# A minibinder against Helicobacter RbfA

The target is the 30S ribosome-binding factor RbfA from Helicobacter.

Target sequence: MQSRVIQQKREAFLKEIINEVFSSLHNEELNTLEIVDVRCSRGKYSAKIFIEASRLSKTQKQNIQKEFKRAKPFIQSSILHASKWFNAPKLILCFDSALQRQNKLDMIFAQISSERDDKGIA

Starting binder: NEKLIRKLRYFIRFMRKVGKIFDRVSADMSGEEREEFFRLSAEEREKELREAEELLARLEAEQ

All structures and binding effects described here are computed rather than measured, and may be mistaken.

## The face of helix 1

The first variant changes binder Phe14 to Tyr and Arg45 to Leu, and ranks worse than the starting design, which remains the parent. Phe14 lies in helix 1 against target Ile17, Glu20, Val21, Ser78 and Ala82. Tyrosine adds a hydrogen bond to the Ser78 backbone but loses Ile17 and Ala82. In helix 3, leucine cannot replace the arginine's hydrogen bond to the target's Ala82 backbone.

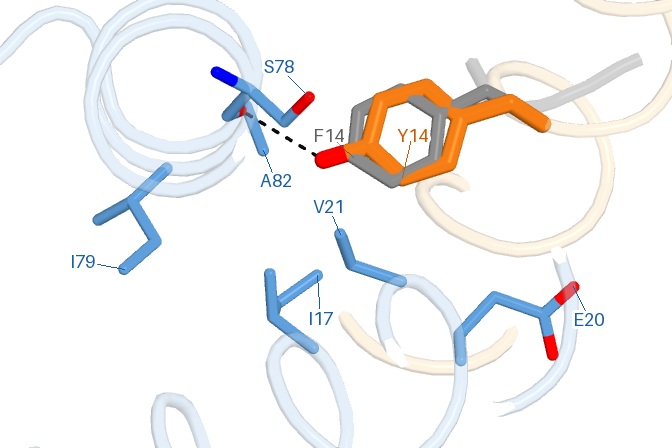
Phe14 to Tyr beside target Ile17, Val21, Ser78 and Ala82, with the old side chain gray, the new one orange and target residues blue. Each close-up shows one of several predicted models, with close polar atoms joined by dashes; a bond that most other predictions lack is treated as absent in the text.

With Lys17 to His and Val25 to Phe, the binder is predicted to bind more weakly. His17 trades a salt bridge with target Glu20 for a hydrogen bond. Phe25 shifts toward target Ala12 and Glu16, and its backbone no longer bonds to target Lys9. Neither edit is kept.

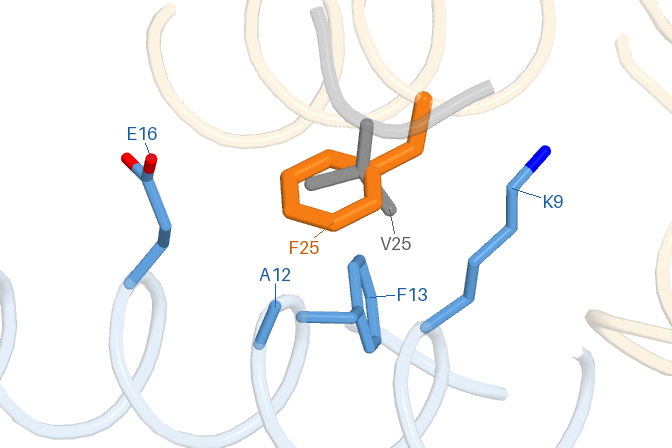
Val25 to Phe with target Lys9, Ala12, Phe13 and Glu16.

Changing Phe11 to Tyr, Ile12 to Val and Val25 to Leu improves the modelled interface, making this variant the parent. Tyr11 still rests on target His81, and position 12 has no steady contact before or after. Leu25 covers target Ala12 and Phe13 while preserving the backbone hydrogen bond to Lys9, a plausible but unisolated source of the gain.

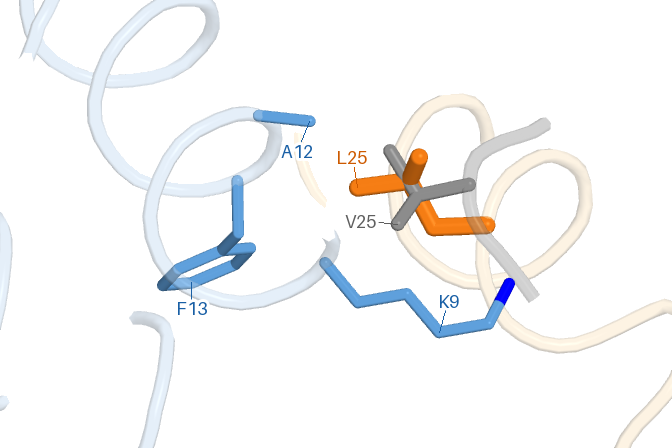
Val25 to Leu with target Lys9, Ala12 and Phe13.

Phe14 to Tyr, now paired with Leu25 to His, ranks far worse and is dropped. Tyrosine again gives up target Ile17 and Ala82 while bonding to the Ser78 backbone, suggesting that a hydroxyl shifts the ring off its nonpolar seat. His25 gains a hydrogen bond to target Glu16 but loses the one to Lys9.

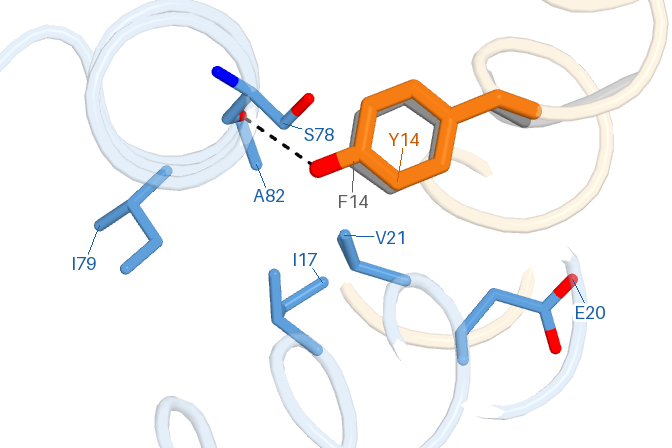
Phe14 to Tyr with target Ile17, Glu20, Val21, Ser78 and Ala82.

Lys17 to Arg and Leu25 to Gln are predicted to destabilize the complex, so the parent stands. Arginine retains the salt bridge to target Glu20. Glutamine bonds to the backbone of target Ala12 and Phe13, but the Lys9 bond disappears again. New polar contacts here seem a poor exchange for leucine's fit.

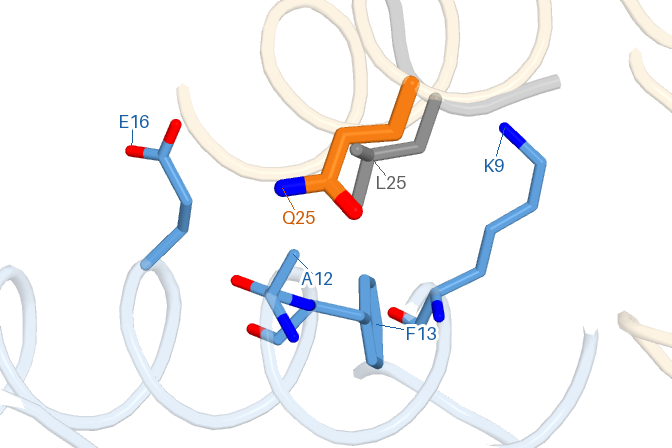
Leu25 to Gln with target Lys9, Ala12, Phe13 and Glu16.

A variant with Phe14 to His, Met15 to His and Phe37 to Tyr is expected to be a much weaker binder and is set aside. It cannot be placed reliably on the target, so its contacts are unknown. In the parent, Phe14 covers target Ile17 and Val21, Met15 grazes His81 and Ala82, and Phe37 in helix 2 meets Ile6, Lys9 and Arg10. Each edit adds polarity, which may disturb this packing.

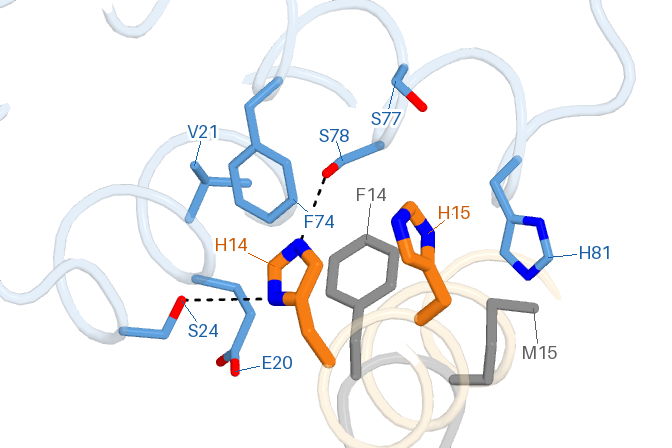
Phe14 to His and Met15 to His near target Val21, Phe74, Ser78 and His81.

## Helix 2, its flanking loops and neighboring helices

The modelled interface deteriorates sharply with Val18 to Phe and Arg39 to Asn, and both are discarded. In the parent, Val18 touches target Ala82, while the loop residue Arg39 lies along target Lys84, Trp85 and Phe86 and bonds to the Lys84 backbone. A ring at 18 may be too bulky, though the variant's uncertain placement leaves this open.

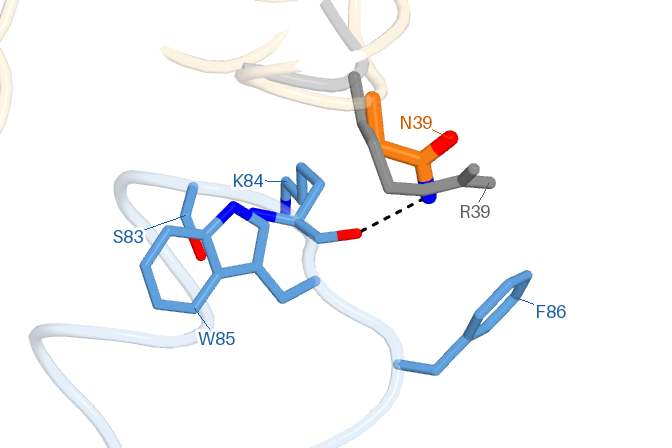
Arg39 to Asn with target Ser83, Lys84, Trp85 and Phe86.

Phe37 to Ala with Leu40 to Ile is predicted to bind more tightly and becomes the parent. Alanine gives up the ring's packing against target Ile6, Lys9 and Arg10, and its backbone bonds to Arg10 instead of Trp85. Ile40 keeps the loop's contact with target Lys84. Binder Val18 now also reaches target Phe13 and Ile17, so removing the ring may let helix 1 settle closer.

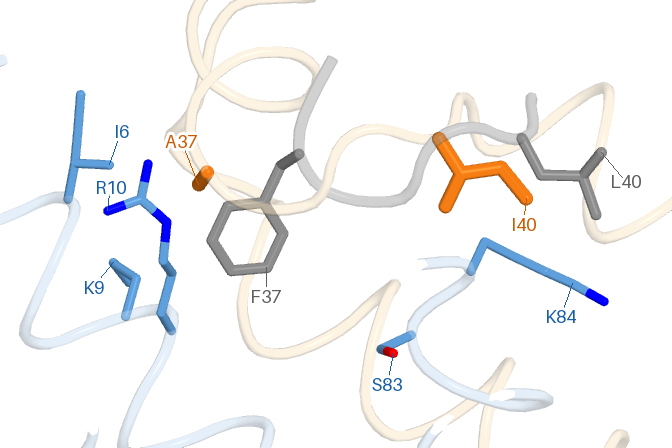
Phe37 to Ala and Leu40 to Ile with target Ile6, Lys9, Arg10 and Lys84.

Asp28 to Arg, Met29 to Phe and Glu48 to Ile together rank far worse, leaving the parent unchanged. No dependable binding geometry emerges. The edits remove the acidic partners of two target lysines, Asp28 for Lys9 and Glu48 for Lys84, and arginine could repel Lys9. A rigid ring also replaces the flexible methionine lying against target Met1 and Lys9.

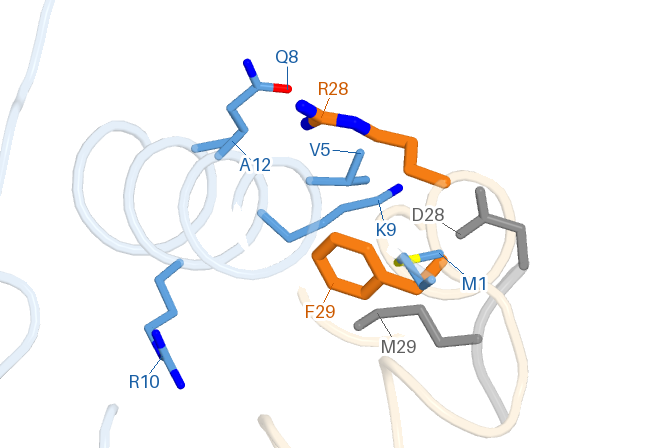
Met29 to Phe and Asp28 to Arg, laid onto the parent's pose near target Met1, Val5 and Lys9.

Combining Val18 to Ile, Leu25 to Lys and Asp28 to Glu is predicted to destabilize the complex greatly; none is retained. Ile18 and Lys25 both lose target Phe13, and Lys25 also loses the backbone bond to target Lys9. Glu28 only brushes that lysine, so conserving the charge does not conserve the salt bridge.

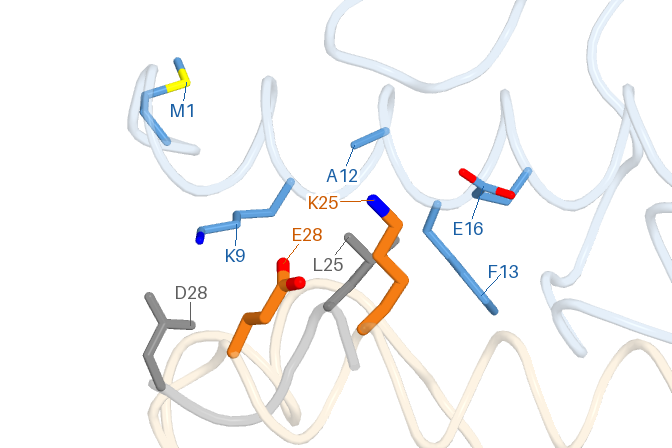
Leu25 to Lys and Asp28 to Glu with target Lys9, Ala12, Phe13 and Glu16.

Met29 to Ser plus Phe38 to Tyr gives what is expected to be a far weaker binder, and the parent stays. Serine is probably too short to cover target Met1 and Lys9 as methionine does, while tyrosine adds a hydroxyl to a ring that rests on target Lys9 and Phe13. Without a trustworthy model of the complex, the two effects cannot be separated.

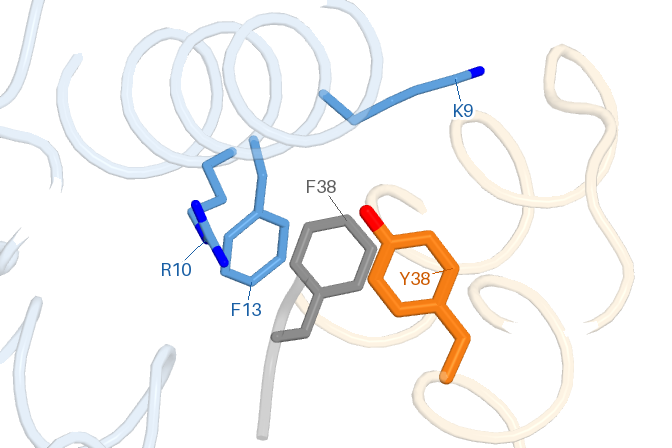
Phe38 to Tyr, laid onto the parent's pose near target Lys9, Arg10 and Phe13.

The variant carrying Lys7 to Ala, Phe22 to Met and Arg39 to Gly ranks better and takes over as parent. Position 7 has no steady contact, Met22 inherits the contact with target Phe13, and position 39 touches the target only lightly before and after. The backbones of binder Ala37 and Phe38 gain hydrogen bonds to target Trp85, perhaps because glycine loosens the adjoining loop.

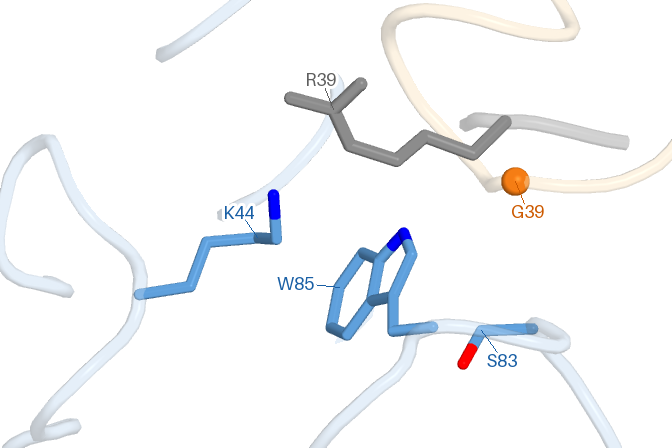
Arg39 to Gly with target Lys44, Ser83 and Trp85.

Val18 to Leu and Phe38 to Thr are predicted to weaken binding greatly and are rejected. The variant finds no well-defined position on the target. Leucine may crowd valine's site against target Ile17 and Ala82, and threonine probably cannot replace the ring's coverage of target Lys9 and Phe13.

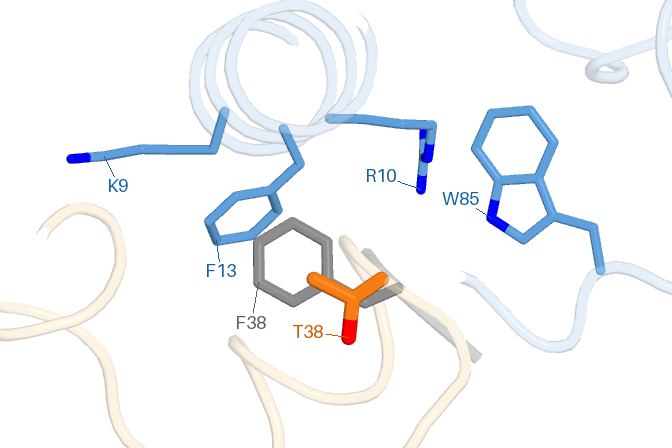
Phe38 to Thr with target Lys9, Arg10, Phe13 and Trp85.

With Tyr11 to Gln, Lys17 to Glu and Ala37 to Val, the modelled interface deteriorates and the parent is kept. Gln11 adds a hydrogen bond to target His81, and Val37 fills space against target Ile6, Lys9 and Arg10, though its backbone loses the Arg10 bond. Glu17 is the likeliest liability, since it replaces a salt bridge with a like charge beside target Glu20.

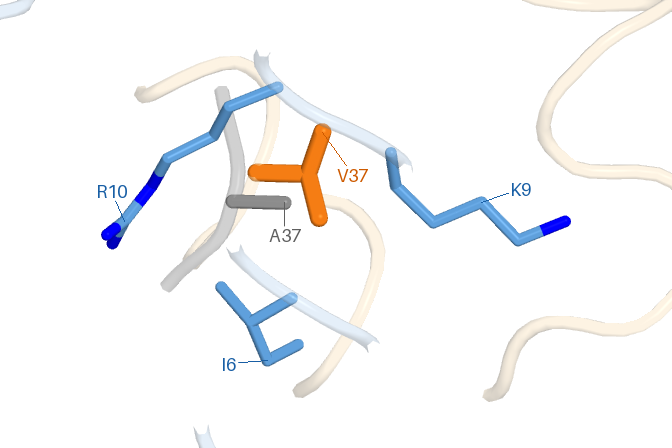
Ala37 to Val with target Ile6, Lys9 and Arg10.

Ala37 to Leu with Phe38 to Tyr is predicted to stabilize the complex and becomes the parent. Leu37 lies against target Lys9 and Arg10, giving up the backbone bond to Arg10 but keeping the one to Trp85. Tyr38 stays on target Phe13, and its backbone now bonds to that of Lys84 rather than to Trp85. Tyrosine is thus acceptable here, which points to Ser29, or the different surroundings, as the earlier problem.

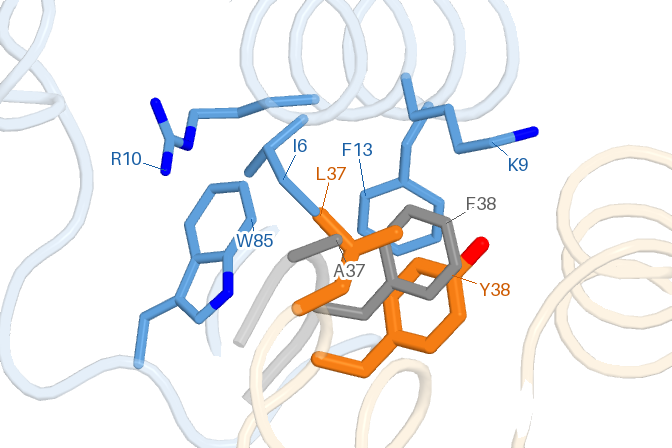
Phe38 to Tyr and Ala37 to Leu with target Ile6, Lys9, Arg10, Phe13 and Trp85.

Met22 to Phe and Ile40 to Gln rank far worse, and neither is carried forward. The restored ring makes only glancing contact with target Phe13, while Gln40 still touches target Lys84. Binder Leu37 and Tyr38 lose their backbone bonds to target Trp85 and Lys84, suggesting that the edits displace the end of helix 2.

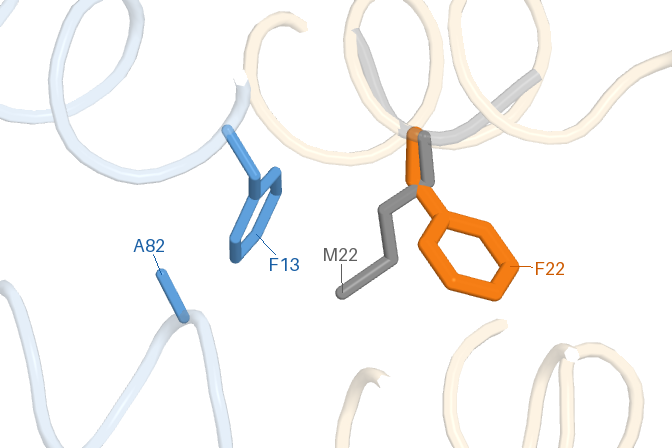
Met22 to Phe with target Phe13 and Ala82.

## The whole interface

The best design is the variant that introduced Leu37 and Tyr38, and it ranks far better than the start. It also carries Ala7, Tyr11, Val12, Met22, Leu25, Gly39 and Ile40.

Final binder: NEKLIRALRYYVRFMRKVGKIMDRLSADMSGEEREELYGISAEEREKELREAEELLARLEAEQ

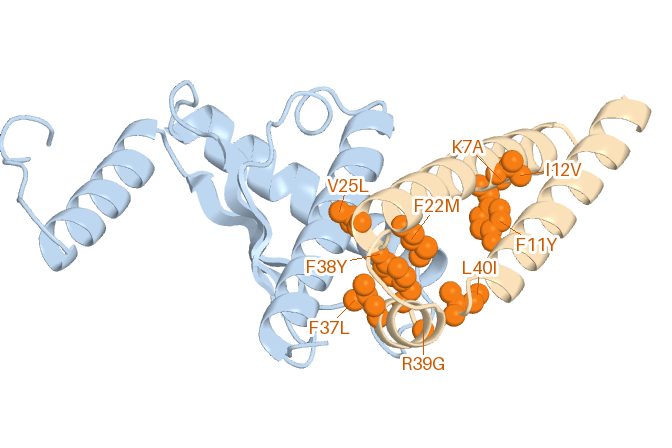
The final complex, with the target pale blue, the binder pale orange and side chains that differ from the start as orange spheres.

The predictions favor a nonpolar stripe along binder helix 1: Phe14 against target Ile17 and Ala82, a small valine at 18, and Met22 and Leu25 around target Phe13. Complementary charges border it, with binder Lys17, Arg24, Asp28 and Glu48 facing target Glu20, Glu16, Lys9 and Lys84, respectively. Beyond helix 1, they favor methionine at 29, alanine or leucine at 37, an aromatic ring at 38, and Gly39 and Ile40, with backbone hydrogen bonds to target Lys84 and Trp85.

Because every variant combines edits, the cautions are inferences. The predictions disfavor polar groups at binder position 14, extra bulk at 18, polar or aromatic residues at 25, small polar residues at 29 or 38, and reversed charges opposite target Glu20 or Lys9.